# Substitutions in an antibody Fv against a CdiI immunity protein domain-containing protein

The target is a CdiI immunity protein domain-containing protein from Actinomycetes.

Target sequence: MSAVERTSVEDLQVIKECLDAAVSGPFFDDWEFDTLTGFTRDEIAAVAEAWPSSTEPDVQAEAVNSVLGNLLGYPHGYERRWHEYCSATLEEIARVRARWCGEGDLNGSAQGNVDDSH

Starting Fv, numbered sequentially along each chain: VH: QVQLVQSGAEVKKPGASVKVSCKGSGYTFTDHYMHWVRQAPGQRLEWIGEIDPKDGKTYYNQKFKGRVTLTVDISASTAYMELSSLRSEDTAVYYCARSVIPPGIGEYFDVWGQGTLVTVSS VL: DVVMTQSPLSLPVTPGEPASISCRSSQSEVLAWLNTNLNWYLQKPGQSPQLLIYGVSNRFSGVPDRFSGSGSGTDFTLKISRVEAEDVGVYYCMQSSETSDTFGQGTKVEIK

Structure prediction before any mutation:
């Protein structure tokens, strides 16, 4: 089951706003956009334009996870501008991302059980 | 050398308005947000709001309930803060401060004006 | 809104000794881990505030290396390894949120 198929209509709408915010907002400069997200601004714009449809669901899932992750975790300094682009709070976005990733990102990766055995 | 120079001290009666200016020099005025911060006698610093000189967009501390207006005059490289319906509690030193937003670091205030004392007394 | 709580509020120090100032943010731990924009300012007697530390731990240009910042989550610390007479004044932490910039109460450092 694709990430889109597992995701509520409400969350899909929030994700669209986040993709649009990444493309049009001040959060990421062009020269580092690809370094931060793993995608160019134009590639994320294409994901947003086709949303929620995709010919490559695994690439779509990675793009959403990376964009939301950087909006939340990259210290861009434009938190005050967030509501110009998205009505959901940053805390709500963190929970949407957790649901998108199957809840493993907040707990599974952070547990570090494999890394700790080293 | 980057400088922010503010207008002189003001004495006002309750109910009046005050407009404080902040002239920037030594940098491209439209490249930096301008913030306003006040400090009442013996109190902490209190953020009033910010303005982006590039497009005039403003964000205000809700405490001021629409009594504050921030503006810029780009041709004069000058920011203004107007506070209306003054009360004795508005007696404070008012600062302008510009900010820098480096990617990967976040926003900080690197240059402050000298401050403008506004005294509100009957 | 974010509340920034500093401790102590008054810090008399002997010159040459270390000093430490704590700052705690009321931000949600989810946001605090994702948003670390924590700055320190010094206001010397009769002066405007000046930037000391930005982004938790970066010294601003011209700030002596006896000043250091650290912290994560909601708890942050400013340390002065060896206090000098010129370090007197009020130290403020500050953090941005979606709605406001918020300063701590201030910590008054003075020579005893």
């Amino acid at each position: 089951m694709s990430a889109v198929e597992r995701t509520s209509v409400e969350d899909l709408q929030v994700i669209k706003e986040c993709l649009d915010a990444a493309v049009s907002g001040p959060f990421f400069d062009d020269w580092e956009f690809d370094t931060l997200t793993g995608f160019t601004r134009d590639e994320i714009a294409a994901v947003a334009e086709a949303w929620p449809s995709s010919t490559e669901p695994d690439v779509q899932a990675e793009a959403v996870n990376s964009v939301l992750g950087n909006l939340l975790g990259y210290p861009h300094g434009y938190e005050r501008r967030w509501h110009e682009y998205c009505s959901a709070t940053l805390e709500e976005i963190a929970r949407v991302r957790a649901r998108w990733c199957g809840e493993g990102d907040l707990n599974g990766s952070a547990q570090g059980n494999v890394d700790d055995s080293h | 050398q980057v400088q922010l120079v503010q207008s002189g001290a003001e004495v006002k009666k309750p109910g009046a308005s005050v407009k404080v200016s902040c002239k920037g020099s030594g940098y491209t005025f439209t490249d930096h947000y301008m913030h306003w911060v006040r400090q009442a006698p013996g109190q902490r610093l209190e953020w009033i709001g910010e303005i982006d000189p590039k497009d005039g967009k403003t964000y205000y501390n809700q405490k001021f309930k629409g009594r504050v207006t921030l503006t810029v005059d780009i041709s004069a490289s000058t920011a203004y803060m107007e506070l209306s319906s003054l009360r004795s509690e508005d007696t404070a030193v008012y600062y302008c401060a510009r900010s820098v937003i480096p990617p990967g670091i976040g926003e900080y205030f690197d240059v402050w004006g000298q401050g403008t004392l506004v005294t509100v007394s009957s | 809104d974010v509340v920034m709580t500093q401790s102590p509020l008054s810090l008399p120090v002997t010159p040459g000794e270390p000093a430490s100032i704590s700052c705690r943010s009321s931000q949600s731990e989810v946001l605090a881990w994702l948003n670390t924009n924590l700055n320190w300012y010094l206001q010397k007697p009769g002066q405007s505030p000046q930037l000391l530390i930005y982004g938790v731990s970066n010294r601003f240009s011209g700030v002596p290396d006896r000043f250091s910042g650290s912290g994560s989550g909601t708890d942050f610390t400013l340390k002065i390894s060896r206090v000098e007479a010129e370090d007197v004044g009020v130290y403020y932490c500050m953090q941005s949120s979606e709605t406001s910039d918020t300063f701590g109460q201030g910590t008054k450092v003075e020579i005893k």

All structures and binding effects described here are computed predictions, not experimental findings.

## 1. Light N35H/F60A/S100A

Light N35H/F60A/S100A is predicted to be favorable for binding, and the variant replaces the starting design as the incumbent. In CDR-L1, light H35 keeps the asparagine's hydrogen bond to target E79 and adds packing against target P75, plausibly through its flat ring. In CDR-L3, light A100 makes a backbone hydrogen bond to target R80, which the serine only grazes. Light position 60, in CDR-L2, has no stable target contact before or after. The individual contributions are not separated.

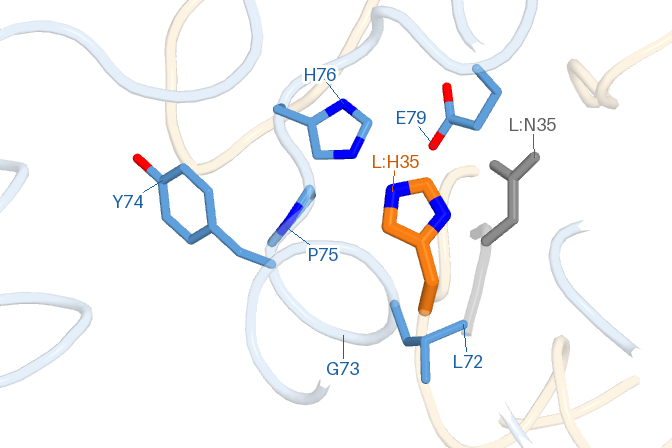
Light N35H near target P75 and E79, with the old side chain gray, the new one orange and target residues blue. Dashes in these pictures mark polar contacts in a single prediction; the description keeps to bonds found in a majority of the models.

## 2. Light S96P/A100S

After light S96P/A100S, predicted binding deteriorates, and the incumbent stays. The contacts of these CDR-L3 residues do not explain the loss: light position 96 still brushes target R80, and the restored light S100 keeps the backbone hydrogen bond to it. Proline may constrain the loop unfavorably.

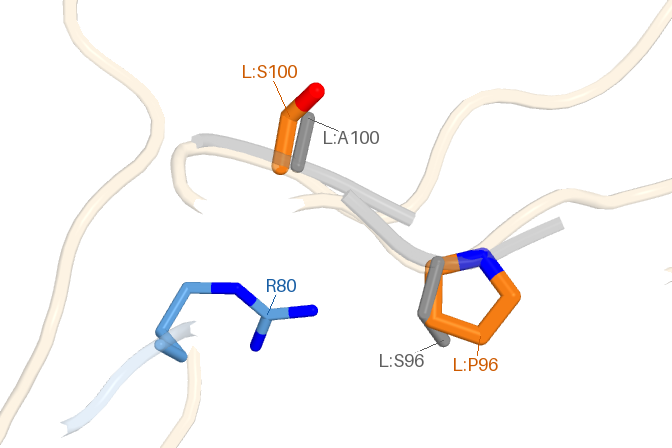
Light S96P/A100S beside target R80.

## 3. Light L34Q

Light L34Q is predicted to render the binder neither more nor less potent, and is not carried forward. Glutamine at this CDR-L1 position rests against target L72 as leucine does, suggesting that the contact tolerates a polar side chain. A new salt bridge between heavy D55 and target R81 brings no evident net benefit.

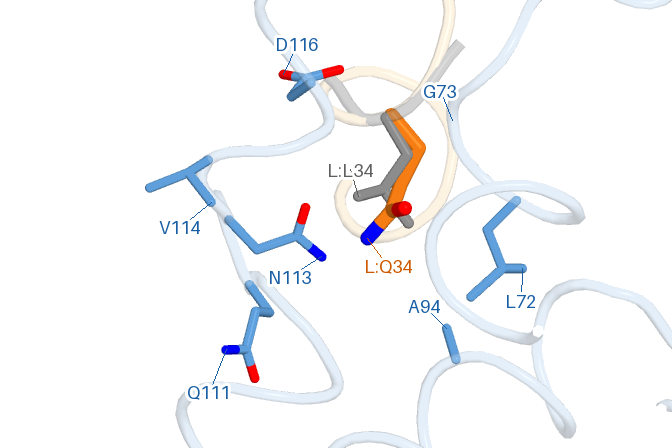
Light L34Q with target L72, G73 and A94.

## 4. Light V30L/S96P/A100P

The binder bearing light V30L/S96P/A100P underperforms the incumbent in predicted binding and is dropped. The longer light L30, in CDR-L1, packs against target A94, which valine scarcely reaches. Light P96 remains marginal to target R80, while light P100 loses the backbone hydrogen bond to it, consistent with proline lacking an amide hydrogen. Heavy W47 and E50 also lose their packing on target R80. New salt bridges from heavy E50 and E107 to target R81 apparently do not compensate.

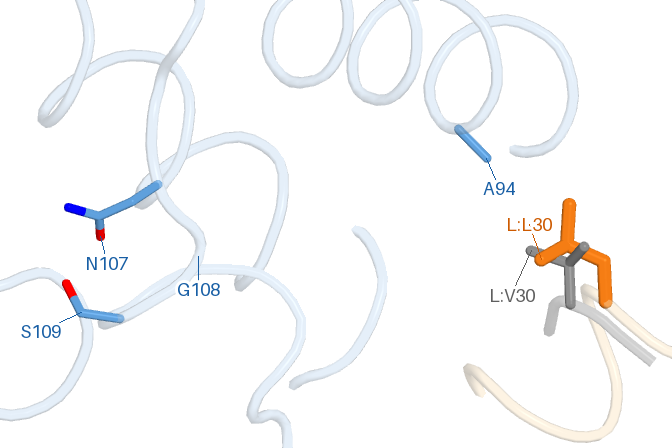
Light V30L with target A94, N107, G108 and S109.

## 5. Heavy Y59N

Heavy Y59N yields a predicted affinity gain, and the variant becomes the incumbent. Beforehand, this CDR-H2 tyrosine lies against target R80 and H83. Asparagine retains the first contact and hydrogen-bonds to target H83, so a compact polar group appears to suit the site. Target R81 also changes partners, gaining salt bridges with heavy E50 and E107 while losing its salt bridge with heavy D52 and hydrogen bond with heavy Y33. That rearrangement may contribute.

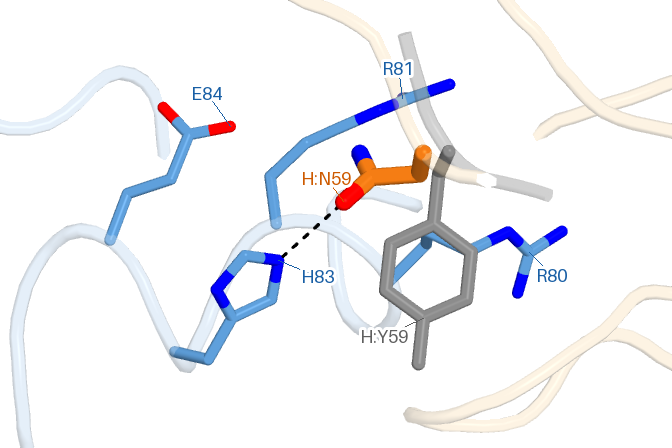
Heavy Y59N with target R80, R81, H83 and E84.

## 6. Light L34I

Light L34I registers as likely neutral for predicted affinity, leaving the incumbent in place. Isoleucine and leucine both contact target L72, as might be expected of equally sized aliphatic side chains.

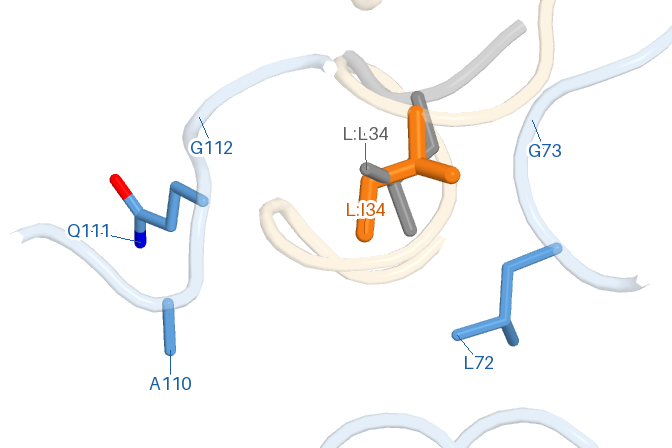
Light L34I near target L72 and G73.

## 7. Heavy N59W/I101T and light L31V

Heavy N59W/I101T with light L31V is predicted to be strongly unfavorable for binding and is not retained. Heavy W59 lies against target R80 and R81 but forfeits the hydrogen bond to target H83. Target R81 loses its salt bridges with heavy E50 and E107 and returns to its earlier bonding partners. Heavy T101 in CDR-H3 still contacts target G77 and Y78, and light V31 in CDR-L1 still contacts target L90 and E91, although both offer less nonpolar surface. Undoing the polar network of variant 5 is a plausible but unisolated cause.

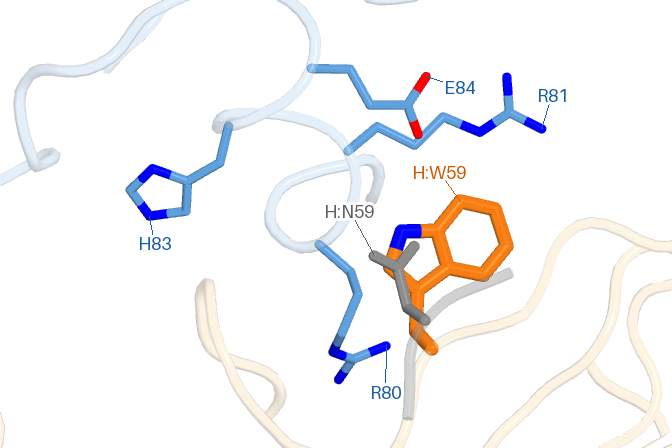
Heavy N59W with target R80, R81, H83 and E84.

## 8. Heavy P102I and light L34I

After heavy P102I with light L34I, predicted binding improves, and both substitutions enter the incumbent. Heavy position 102, in CDR-H3, only skims target P75 before and after. The contact changes lie in CDR-L1, where light I34 now reaches target L90 as well as L72, and light L31 releases target L90. Light V30 gains packing on target R95, light W33 gains packing on target A94, and light H35 forms a backbone-to-backbone hydrogen bond with target L72.

Because light L34I alone is neutral on the same background, the gain appears to need heavy P102I, by itself or in combination. Its effect may be indirect, through loop conformation.

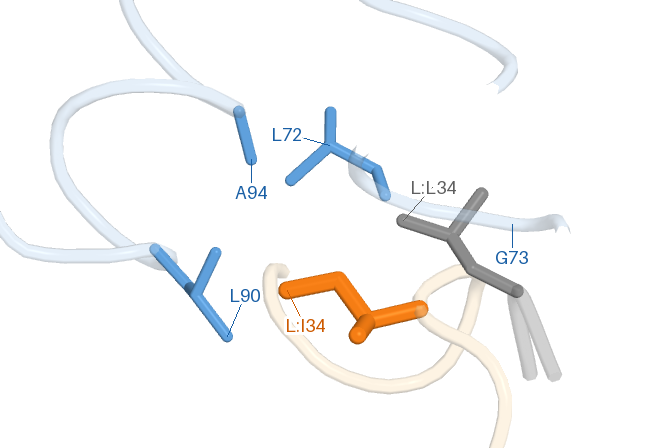
Light L34I with target L72, G73, L90 and A94.

## 9. Heavy N59V/I105L and light A100R

Heavy N59V/I105L with light A100R is predicted to render the binder far less potent, so the incumbent stands. Heavy V59 still meets target R80, but its nonpolar side chain cannot hydrogen-bond to target H83. Heavy L105, in CDR-H3, loses the backbone hydrogen bond to target P75, although heavy G106 gains one. Light R100 keeps its backbone bond to target R80 while bringing like charge near it. The pose shifts, and light V30 and W33 release target R95 and A94, respectively.

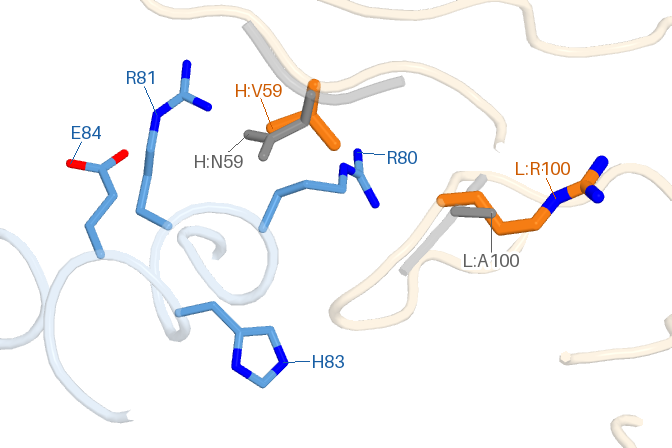
Heavy N59V and light A100R with target R80, R81, H83 and E84.

## 10. Heavy K57R/I101Q/P103M

The binder bearing heavy K57R/I101Q/P103M falls far below the incumbent in predicted binding and is discarded. Locally, the contacts look reasonable. Heavy R57, in CDR-H2, preserves the salt bridge to target E84, and heavy Q101 stays against target Y78 while hydrogen-bonding to the target G77 backbone. Heavy M103, in CDR-H3, replaces glancing contacts with packing on target F27, F28, H76 and Y78.

However, the pose moves: heavy E50 and N59 stop packing against target R80, and heavy G104 loses its backbone bond to target Y74. The new contacts may come at the expense of more valuable ones.

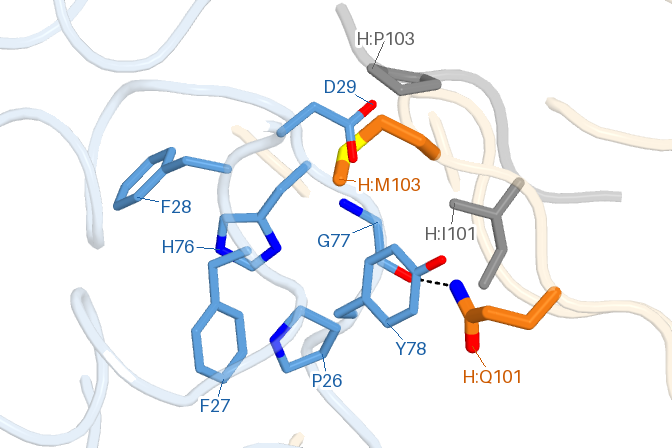
Heavy I101Q/P103M with target F27, F28, H76, G77 and Y78.

## 11. Heavy G106S and light E98D

Heavy G106S with light E98D gives a large predicted affinity loss and is not kept. In CDR-L3, the shorter light D98 retains its packing and hydrogen bond with target L90 but trades target T89 for E79. Light V30, W33 and I34 lose the packing gained in variant 8. Heavy position 106 has little target contact either way, though serine could restrict a CDR-H3 conformation that glycine permits. Either substitution could be responsible.

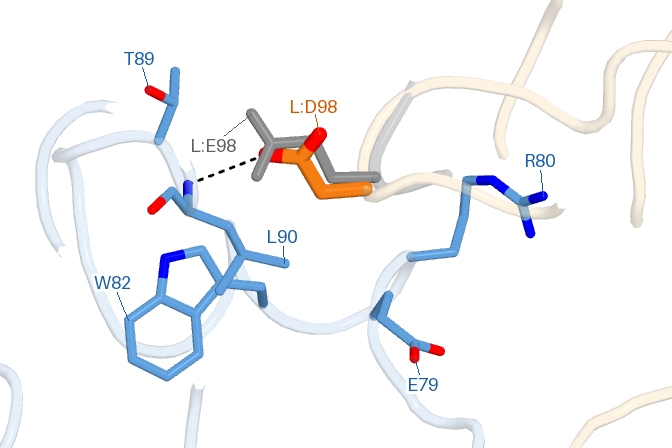
Light E98D with target E79, T89 and L90.

## 12. Heavy G104I/I105L and light T99D

Heavy G104I/I105L with light T99D is flagged for a large predicted affinity loss, and the incumbent remains. Heavy I104 packs against target Y74 and P75 and keeps the backbone bond to the latter, but loses glycine's bond to the former. Heavy L105 again lacks the backbone bond to target P75. Light D99, in CDR-L3, is peripheral like the threonine it replaces. The hydrogen bond from heavy N59 to target H83 also disappears. Backbone fit may matter more than added bulk in this part of CDR-H3.

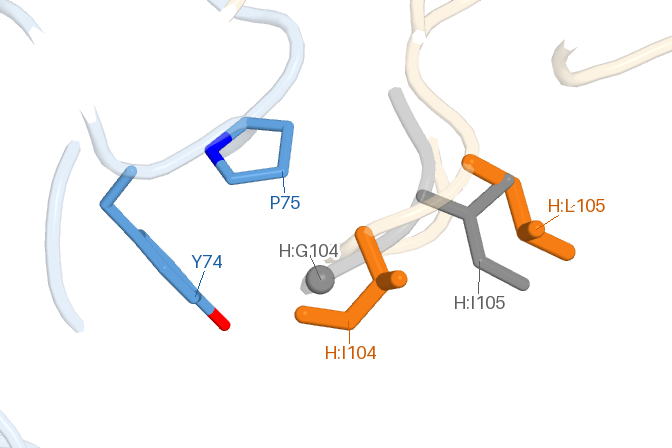
Heavy G104I/I105L beside target Y74 and P75.

## 13. Heavy Y33R

Heavy Y33R is predicted to be highly unfavorable for binding and is rejected. The CDR-H1 tyrosine packs against target R81, whereas arginine makes only glancing contacts. Salt bridges from heavy E50 and E107 to target R81, and from heavy K57 to target E84, are lost, although heavy D55 pairs with target R81. Replacing an aromatic surface with a positive charge beside a target arginine probably disrupts this network.

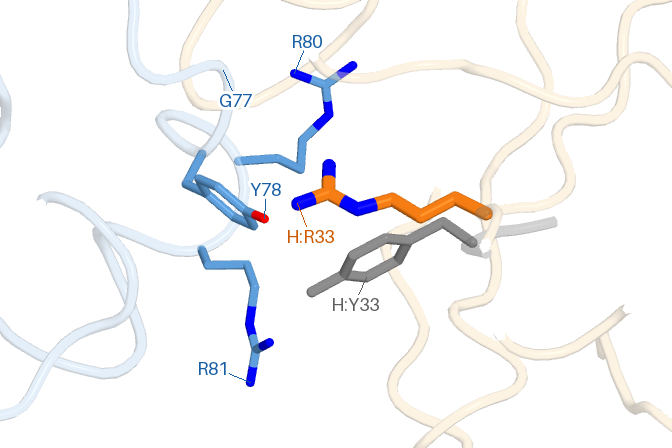
Heavy Y33R with target G77, Y78, R80 and R81.

## 14. Heavy K57N and light E29L/H35S

After heavy K57N with light E29L/H35S, predicted binding deteriorates sharply, and the incumbent is unchanged. The uncharged heavy N57 exchanges the salt bridge to target E84 for a hydrogen bond. The small light S35 loses histidine's packing on target G73 and P75, along with the backbone bond to target L72, and neighboring CDR-L1 packing recedes. These losses presumably outweigh a new contact between light L29 and target Q111, from a previously unengaged CDR-L1 position.

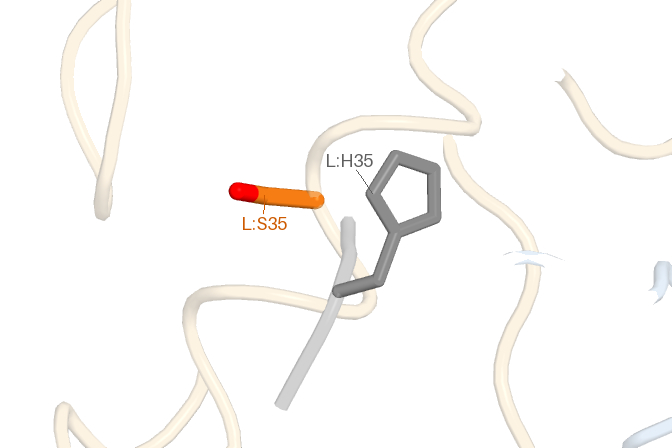
Light H35S, with the old binder overlaid on the new pose and no target residue close enough to draw.

## 15. Heavy E107Y and light V30L/A100P

Heavy E107Y with light V30L/A100P is expected to render the binder much less potent and is not adopted. Its placement on the target is too uncertain to assign contacts. In the incumbent, heavy E107 in CDR-H3 forms a salt bridge with target R81, light V30 packs against target R95, and the light A100 backbone bonds to target R80. Removing the charge or introducing proline could do harm, but this is conjecture.

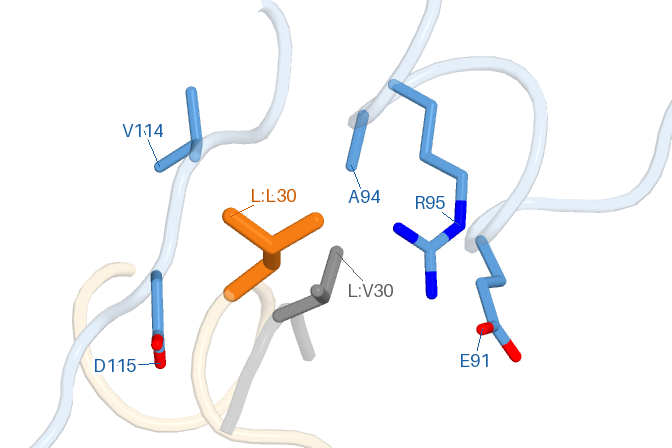
Light V30L, with the variant overlaid on the earlier design's pose, near target E91, A94 and R95.

## 16. Light S96A

The binder bearing light S96A underperforms the incumbent in predicted binding and is set aside. Both residues make minimal contact with target R80, so direct contacts do not explain the result. Elsewhere, light W33 loses its packing on target A94. The serine hydroxyl may help organize the light-chain loops, which would also fit the losses in the variants containing light S96P.

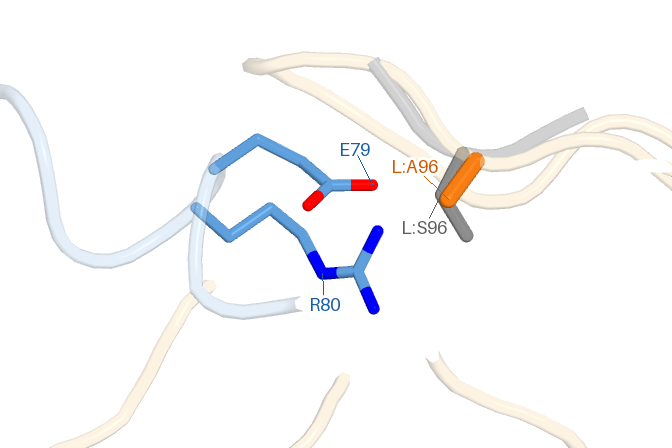
Light S96A near target E79 and R80.

## Final design and target preferences

The best design is variant 8, which carries heavy Y59N/P102I and light L34I/N35H/F60A/S100A. Its predicted binding is far better than that of the starting design, and its interface is modelled with confidence.

Final sequence: VH: QVQLVQSGAEVKKPGASVKVSCKGSGYTFTDHYMHWVRQAPGQRLEWIGEIDPKDGKTNYNQKFKGRVTLTVDISASTAYMELSSLRSEDTAVYYCARSVIIPGIGEYFDVWGQGTLVTVSS VL: DVVMTQSPLSLPVTPGEPASISCRSSQSEVLAWIHTNLNWYLQKPGQSPQLLIYGVSNRASGVPDRFSGSGSGTDFTLKISRVEAEDVGVYYCMQSSETADTFGQGTKVEIK

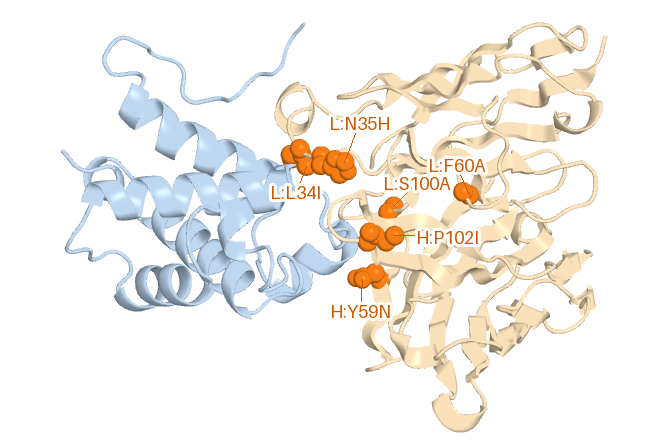
The final complex, with the target pale blue, the binder pale orange and side chains that differ from the start as orange spheres.

The predictions favor acidic and aromatic side chains around target R80 and R81. Heavy E50, heavy E107 and light D101 supply charge, heavy Y33 and W47 supply packing, and light S97 and A100 add backbone hydrogen bonds. Nearby, they favor a compact polar residue like heavy N59 facing target H83, while the positive heavy K57 pairs with target E84.

Along target Y74 to Y78, the preferred design uses the backbones of heavy G104 and I105 and the nonpolar side chain of heavy I101, with heavy I102 possibly helping indirectly. Light H35 covers target G73 and P75. Hydrophobic light V30, L31, W33 and I34 engage target L72 and the helix from L90 to R95, whose start is held by light E98. Light position 34 appears comparatively tolerant.

The clearest changes to avoid are heavy Y33R and light S96A, each predicted to weaken binding on its own. With less certainty, because they occur only in combinations, the predictions also disfavor proline at light 96 or 100, tryptophan or valine at heavy 59, leucine at heavy 105, shorter side chains at light 35 or 98, loss of charge at heavy 57 or 107, and replacement of heavy P103, G104 or G106.